Target, a lysozyme from Pseudomonadota: MSESIRIATPLTKLSEGLRLRSYVCPAGKLTIGYGHTGYDVTPGLTITQERADALLEADLAKALAGVRKYVHVPLTAQQEAALVDFVFNLGAERLRTSTLLRLLNSGNYASVSTQLPRWVYGEVNGKAKRLPGLIVRRRANVAMWETRS

Starting antibody Fv: VH: DVQLQESGPSLVKPSQTLSLTCSVTGDSITGIYGSWIRKFPGNRLEYMGYVHDEENTYYNPSLKSRISITRDTSKNQYYLDLNSVTTEDTATYYCANLFLEYWGQGTLVTVSA VL: DIVLTQSPATLSVTPGNSVSLSCRASQSIYIFLHWYQQKSHESPRLLIKYASNLESGIPSRFRGRGRGTRFRLSINSVETEDFGMYFCQQSYNLPFTFGGGTKLEIK

In silico complex, binder last:
């Protein structure tokens, strides 16, 4: 397990919350564990804590692969962890097309701290709305990005 | 700017339930965590737990059978209930956000006969 | 539970001198260590998050460092307003836990 995943895990766990029984999220997707979705999630599915942790580790590894695919500049473990949580939450496609990524790949590390706070909107009843939970999460991503080692 | 303020009784008798309210202004509590922390005489701090929504709560195992943390989004409030208190529950009680970045002013609760 | 051990329990210093406070974790908590100041009759004030990230509005004389199990808070050129209690707190595992505190007092 990479250090960036170990660093991201506590934030991602708290931000996603835990459900051991499948449910339909507001976006209409069957969801279980720590925000896990996919064809393996069926109605009425229940899982153990151990399985939820395993799904989280695999999903974080997928997020990490997305970060490493698109970020072409060196990152500290903490910087990588911040983007892993971002990609876990919002998806690799949003990173790929973002101004954040363009500026970062041009060597502008400082801009990430100003770009992350822009990503605070979710869909509520078909409309984009600033969500307090996302505001808090982006602040944690910024703090993690700015951490000195 | 988000502000938190604790309210409730300052004196509770042993065996009763301590009930506190955290009032939040400046933003909605929907989709965010509310935490409770207490500070004992002698400067020991203890994290008590959090609530996020009706299905996502956490209680410190040291308090699990006695504690309940709830919320009411229509009133923008978090609540702490601590059952069967003893004098060892005398402390200053704080509410805070998930990462303990901002705290209420605190309220001293004394448990005495 | 993850135990945080702070030392020293009390630190006496003349204003203008520099100090360093220690926090040791019972297991690795990576960078999930935060520092708070609490003055008499006030709520805890976040100083440093994630071992080294200075919170907005905190003077640059405060500096945090460390990773894993050993962490330090440094205050360069202590000012009279810095006296009070200092706590470390970990957010790696639930329950979050706090150190026992270091009292910084005037010599």
């Amino acid at each position: 397990m990479s250090e960036s995943i170990r660093i991201a895990t506590p934030l991602t766990k708290l931000s996603e919350g835990l459900r051991l029984r499948s449910y339909v999220c507001p976006a209409g997707k069957l969801t279980i564990g720590y925000g896990h979705t996919g064809y393996d999630v069926t109605p009425g599915l229940t899982i153990t804590q151990e399985r939820a942790d395993a799904l989280l580790e695999a999903d974080l590894a997928k997020a990490l692969a997305g970060v490493r695919k698109y970020v072409h500049v060196p990152l500290t473990a903490q910087q990588e962890a911040a983007l892993v949580d971002f990609v876990f939450n919002l998806g690799a496609e949003r990173l790929r097309t973002s101004t954040l990524l363009r500026l970062l790949n041009s060597g502008n590390y400082a801009s990430v701290s100003t770009q992350l706070p822009r990503w605070v909107y979710g869909e509520v009843n078909g409309k984009a709305k600033r969500l307090p939970g996302l505001i808090v999460r982006r602040r944690a991503n910024v703090a993690m990005w700015e951490t000195r080692s | 700017d988000v502000q938190l303020q604790e309210s409730g009784p300052s004196l509770v008798k042993p065996s009763q339930t301590l009930s506190l309210t955290c009032s939040v202004t400046g933003d909605s509590i929907t989709g965010i965590y509310g935490s409770w922390i207490r500070k004992f005489p002698g400067n020991r701090l203890e994290y008590m737990g959090y609530v996020h929504d009706e299905e996502n709560t956490y209680y410190n195992p040291s308090l699990k059978s006695r504690i309940s943390i709830t919320r009411d989004t229509s009133k923008n409030q978090y609540y702490l209930d601590l059952n069967s208190v003893t004098t060892e529950d005398t402390a200053t009680y704080y509410c805070a956000n998930l990462f303990l970045e901002y705290w209420g002013q605190g309220t001293l609760v004394t448990v005495s006969a | 539970d993850i135990v945080l051990t702070q030392s020293p329990a009390t630190l006496s210093v003349t204003p203008g001198n520099s100090v360093s406070l220690s926090c040791r974790a019972s297991q690795s908590i990576y960078i999930f260590l935060h520092w708070y100041q609490q003055k008499s009759h006030e709520s805890p004030r976040l100083l440093i998050k994630y071992a080294s990230n200075l919170e907005s509005g905190i003077p640059s004389r405060f500096r945090g460092r460390g990773r894993g199990t050993r962490f330090r808070l440094s205050i360069n050129s202590v000012e009279t307003e810095d006296f009070g209690m200092y706590f470390c707190q970990q957010s790696y595992n639930l329950p979050f836990t706090f150190g026992g505190g270091t009292k910084l007092e005037i010599k």

The site is mostly helical. The light chain covers target E3, R6, I7 and P10, plus Q78 and a patch from A143 to R148. The heavy chain meets target L11, L14, P132, G133, V136 and the loop residue R19.

Numbering is sequential along each chain. Every structure, gain, loss and neutral result here is computed rather than measured. Each variant is compared with its parent, the best design so far.

## Variant 1

Light-chain I31T, in CDR-L1, gives weaker predicted binding. The isoleucine lies against target I7, Q78 and T147, and the smaller, more polar threonine may fill that space less well. The variant has no reliable pose to confirm this, and is dropped.

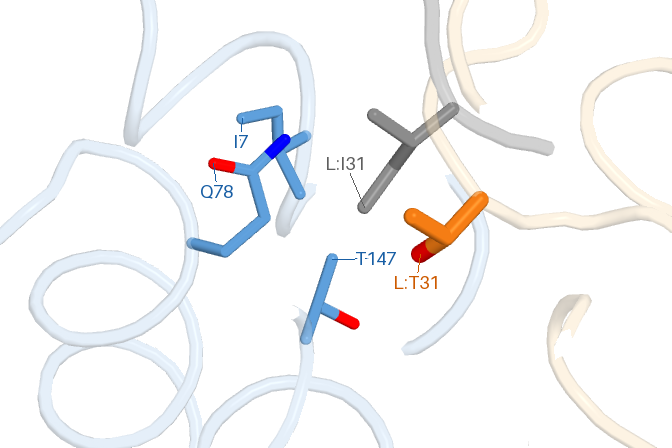
Light-chain I31T, with the old side chain gray, the new one orange, and target I7, Q78 and T147 blue. These views use one predicted model apiece and draw its polar contacts as dashes; the text follows the consensus of the predictions, so the two can differ.

## Variant 2

Heavy-chain E101R, in CDR-H3, is inferior by the score. The glutamate has no steady partner in this parent, and the variant cannot be placed confidently, so contacts do not explain the loss. Repulsion from nearby target R139 is one possibility. The glutamate stays.

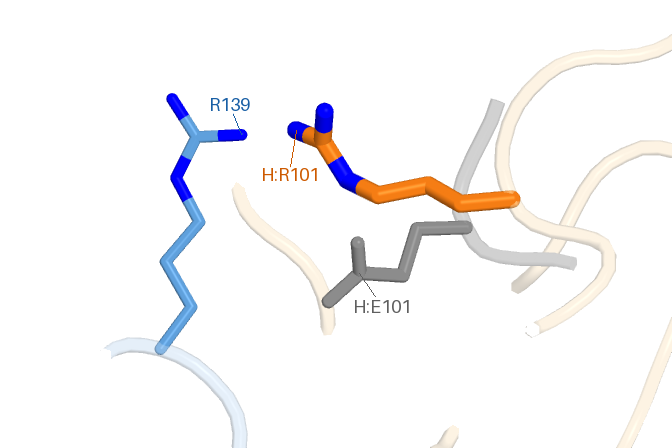
Heavy-chain E101R with target R139.

## Variant 3

The predicted effect of light-chain F32M, in CDR-L1, is negative. The phenylalanine ring rests on target I7, P10 and M144. Flexible methionine may settle less well there, though its pose is uncertain. The parent is unchanged.

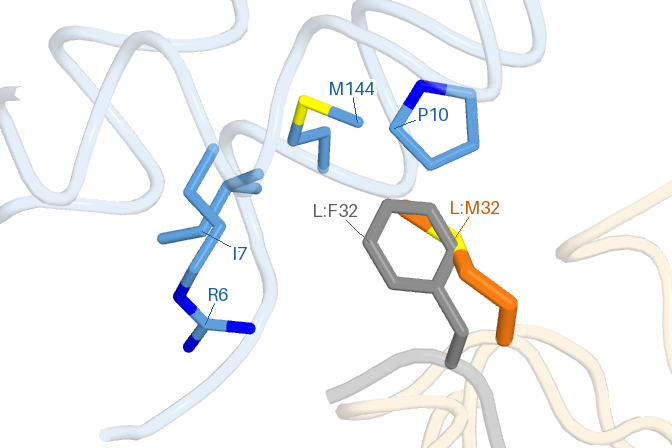
Light-chain F32M with target R6, I7, P10 and M144.

## Variant 4

Heavy-chain I32L and D53S, with light-chain I29V and F32Y, make a far better predicted binder. Light-chain Y32 keeps the ring against target I7 and P10, loses M144, and adds hydrogen bonds to the backbone of I7 and L11. Heavy-chain L32, in CDR-H1, meets target P132 as isoleucine does. Heavy-chain position 53 and light-chain position 29 have no steady contact before or after.

Elsewhere, light-chain Y50 gains a backbone hydrogen bond to target T147, and light-chain N53 moves its hydrogen bond from target A143 to E146. No single substitution can be credited, and all four enter the new parent.

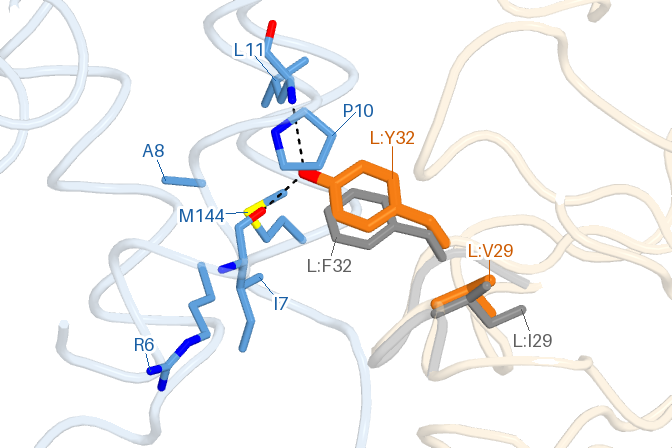
Light-chain F32Y and I29V with target I7, P10, L11 and M144.

## Variant 5

With heavy-chain L32V and light-chain Y30R, Y92R and F96M, predicted binding is much weaker. In the parent, the leucine contacts target P132, while the three rings cover target R6, I7, P10 and L14. Losing those rings and adding positive charge near target R6 could both hurt, but no dependable pose emerges and the causes cannot be separated. None is kept.

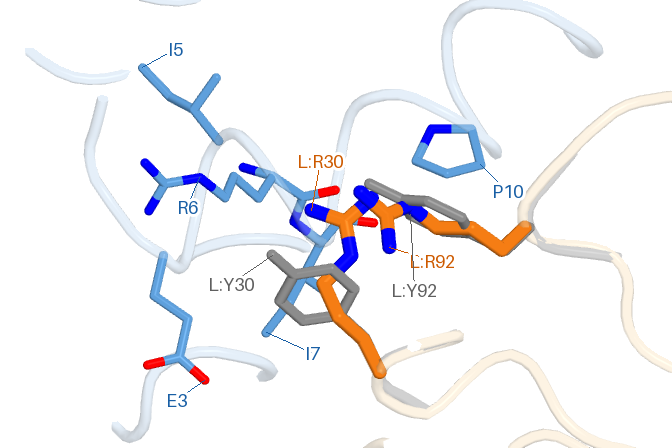
Light-chain Y30R and Y92R, laid onto the parent's pose, with target E3, R6, I7 and P10.

## Variant 6

Heavy-chain N56V, in CDR-H2, is far inferior by the score. Asparagine only grazes target G17 and L18, whereas valine presses against R19. Across the interface, light-chain Y32 gains target M144 but loses its bond to L11, and light-chain Y50 and N53 lose their respective contacts with target T147 and A143. A branched, nonpolar residue beside this loop may shift the whole Fv. The asparagine stays.

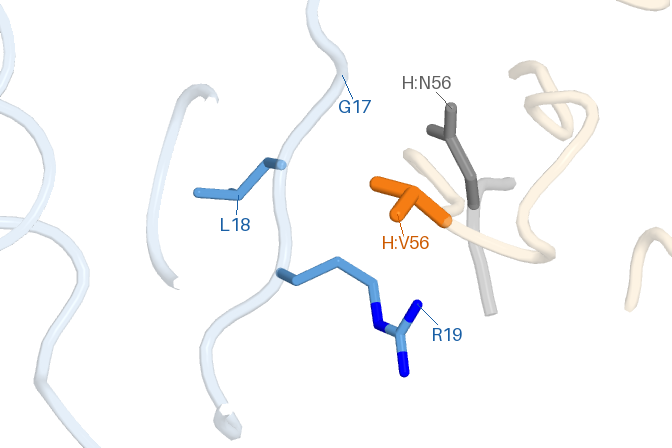
Heavy-chain N56V with target G17, L18 and R19.

## Variant 7

Heavy-chain Y33H, in CDR-H1, has a positive predicted effect. Tyrosine hydrogen-bonds to the backbone of target L14, while histidine holds no steady contact in this model.

The smaller ring may let CDR-H2 settle against the target loop: heavy-chain E54 gains a backbone hydrogen bond to target R19, and heavy-chain N56 bonds to the L18 backbone and lies against R19. In exchange, heavy-chain E55 loses its packing on target R19, and light-chain Y50 and R67 lose their bonds to target T147 and Q78. This variant becomes the parent.

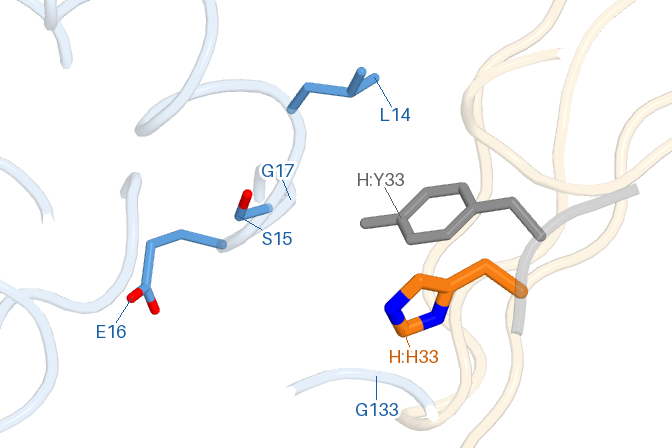
Heavy-chain Y33H with target L14, S15, E16, G17 and G133.

## Variant 8

Light-chain N53V, in CDR-L2, gives stronger predicted binding. Asparagine touches target A143 and hydrogen-bonds to E146. Valine gives up that bond but nestles against A143, E146 and T147, suggesting that this helix end rewards nonpolar coverage more than one polar link.

Light-chain Y50 also regains its bond to target T147. Light-chain Y30 and Y32 pick up target E3 and M144 respectively, while light-chain I31 leaves target Q78. The substitution is carried forward.

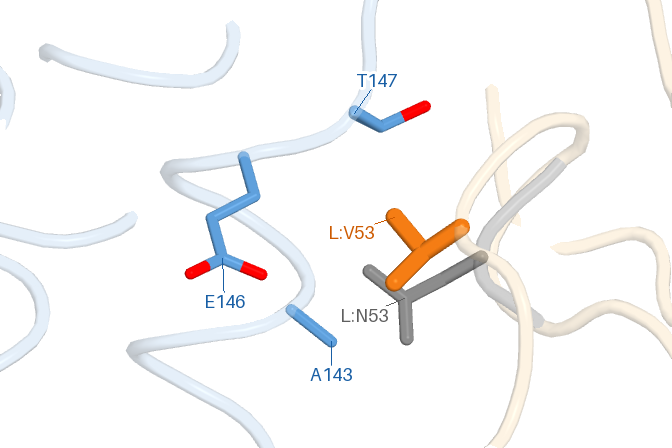
Light-chain N53V with target A143, E146 and T147.

## Variant 9

The predicted effect of light-chain Y32L is neutral. Leucine retains target P10 but gives up both backbone hydrogen bonds and the packing against I7 and M144. Contact with target M144 also passes from light-chain I31 to light-chain Y50, and light-chain K49 approaches the like-charged target R139. This parent apparently does not need a ring here, though it keeps the tyrosine.

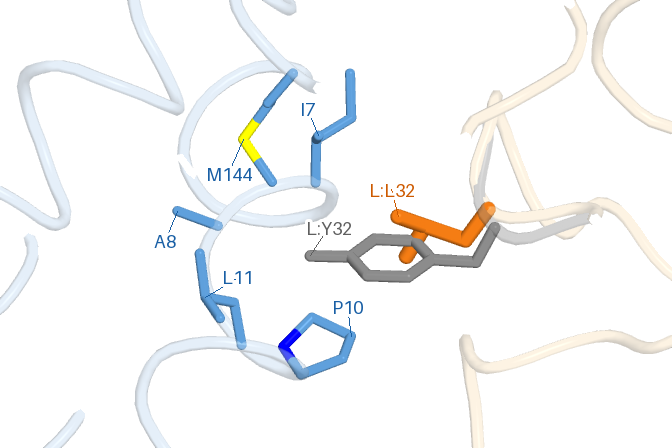
Light-chain Y32L with target I7, P10, L11 and M144.

## Variant 10

Light-chain Y92N, in CDR-L3, is about level with the parent by the score. Tyrosine lies against target P10, which asparagine only brushes, and light-chain Y30 loses target E3. The ring's contact with the proline seems to add little. The parent stands.

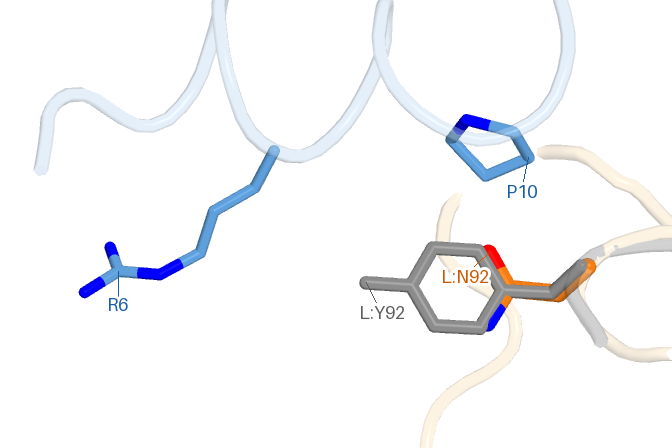
Light-chain Y92N with target R6 and P10.

## Variant 11

Heavy-chain H33T and Y102F, with light-chain Y30L and S91G, leave predicted binding about the same. In the current parent, heavy-chain H33 does hydrogen-bond to the target L14 backbone, and threonine loses this. Heavy-chain F102 sits against target R139, which tyrosine hardly reaches.

Light-chain L30 holds target R6 and I7 but not E3, light-chain G91 loses a marginal contact with target P10, and light-chain Y32 no longer packs against target I7 or M144. Gains and losses may cancel, or each may be small. None is adopted.

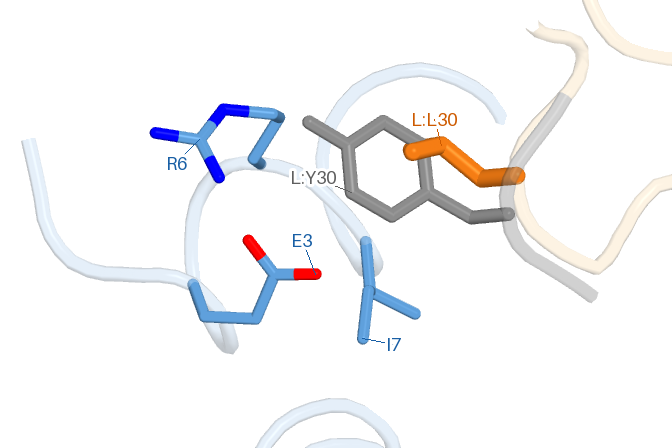
Light-chain Y30L with target E3, R6 and I7.

## Variant 12

Light-chain Y32F is a comparable predicted binder. Phenylalanine preserves the packing against target I7, P10 and M144 but lacks the hydroxyl for the two backbone bonds. Those bonds therefore appear dispensable in this parent, which cautions against crediting them for the gain in variant 4. Tyrosine is retained.

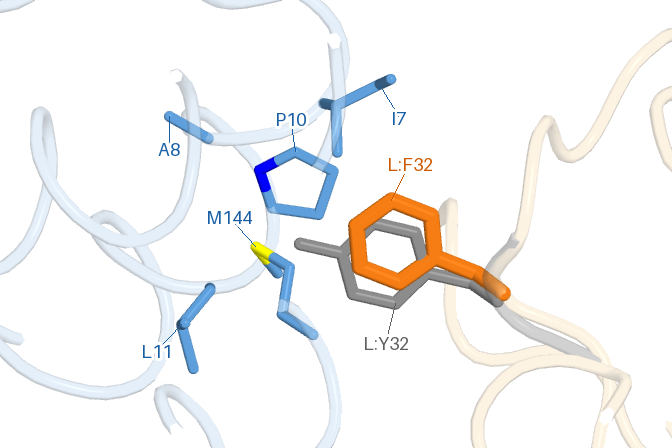
Light-chain Y32F with target I7, P10, L11 and M144.

## Variant 13

With heavy-chain H33V, predicted binding is essentially unchanged. The bond to the target L14 backbone disappears, as do the contacts of heavy-chain Y50 with target L14 and light-chain Y30 with target E3. This fits the idea that variant 7 benefits from shedding tyrosine's bulk more than from histidine's chemistry. The parent stands.

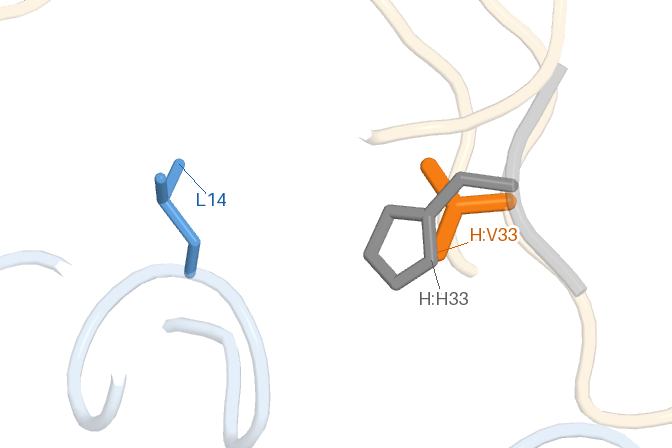
Heavy-chain H33V with target L14.

## Variant 14

Light-chain Y32H has a neutral predicted effect. Histidine still touches target P10 and bonds to the I7 backbone, but loses the L11 bond and the packing against I7 and M144. Contact with P10 is what all the tolerated residues here share. The substitution is not kept.

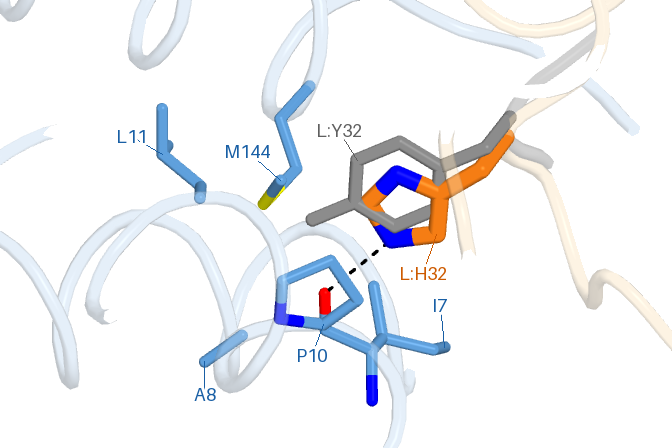
Light-chain Y32H with target I7, P10, L11 and M144.

## Variant 15

Light-chain Y92M roughly ties with the parent by the score. Methionine replaces the ring against target P10, while heavy-chain Y50 loses target L14 and light-chain Y30 loses target E3. The position again looks permissive, and the parent is unchanged.

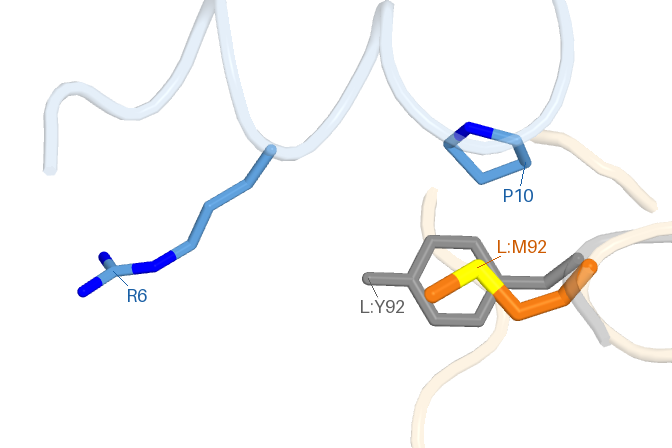
Light-chain Y92M with target R6 and P10.

## Variant 16

Heavy-chain D27S and L32N, with light-chain Y50L and Y92R, make a poorer predicted binder. Heavy-chain S27 still skims target P132, and heavy-chain N32 still rests on it. Light-chain L50 keeps target A143 and T147 and adds M144, and light-chain R92 keeps target P10.

Elsewhere, heavy-chain Y50 loses target L14, and light-chain Y30 loses target E3 and I7. An amide or a charge may suit the two nonpolar prolines poorly, but no substitution is isolated. All four are dropped.

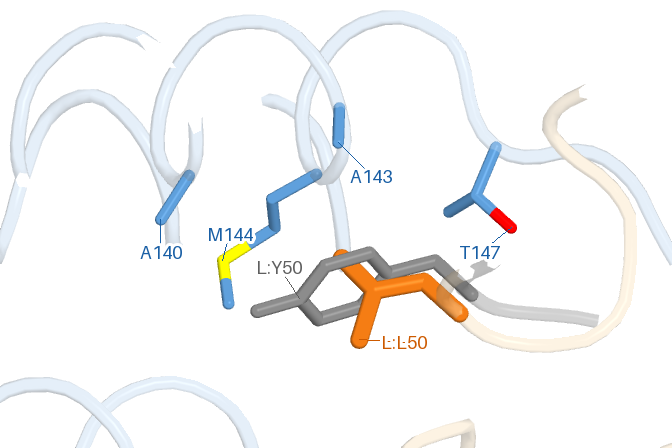
Light-chain Y50L with target A140, A143, M144 and T147.

## Final design

The best design is variant 8, a far better predicted binder than the start, with a confidently modelled interface. It carries heavy-chain I32L, Y33H and D53S, and light-chain I29V, F32Y and N53V.

Final sequence: VH: DVQLQESGPSLVKPSQTLSLTCSVTGDSITGLHGSWIRKFPGNRLEYMGYVHSEENTYYNPSLKSRISITRDTSKNQYYLDLNSVTTEDTATYYCANLFLEYWGQGTLVTVSA VL: DIVLTQSPATLSVTPGNSVSLSCRASQSVYIYLHWYQQKSHESPRLLIKYASVLESGIPSRFRGRGRGTRFRLSINSVETEDFGMYFCQQSYNLPFTFGGGTKLEIK

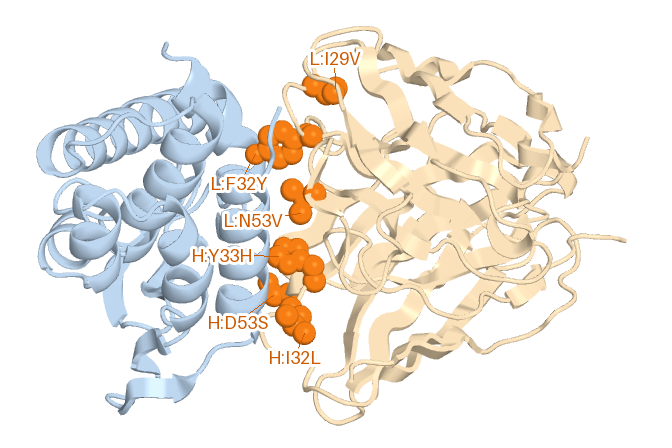
The final complex, with the target pale blue, the binder pale orange, and side chains that differ from the start as orange spheres.

## What this target wants

The predictions favor broad, largely nonpolar coverage of the helices. Light-chain Y30, I31 and Y32 surround target I7, with isoleucine preferred to threonine at position 31. Heavy-chain Y50 and L98 and light-chain L94 and F96 enclose target L14. Heavy-chain F99 covers target L11 and V136, and heavy-chain L32 covers target P132. Salt bridges join heavy-chain E101 to target R139 and light-chain R67 to target E3. Many of these positions are never varied alone, so their individual weight is unknown.

The clearest predicted preferences are valine over asparagine at light-chain 53, against target A143, E146 and T147, and a side chain smaller than tyrosine at heavy-chain 33. In the final background, light-chain 32 accepts tyrosine, phenylalanine, leucine or histidine, and light-chain 92 accepts tyrosine, asparagine or methionine.

The predictions disfavor valine at heavy-chain 56 beside the target loop and, in the starting background, charge reversal at heavy-chain 101 or methionine at light-chain 32. They also argue against combinations that replace several interface residues while putting arginine near target R6 and P10, although arginine's own share is unresolved.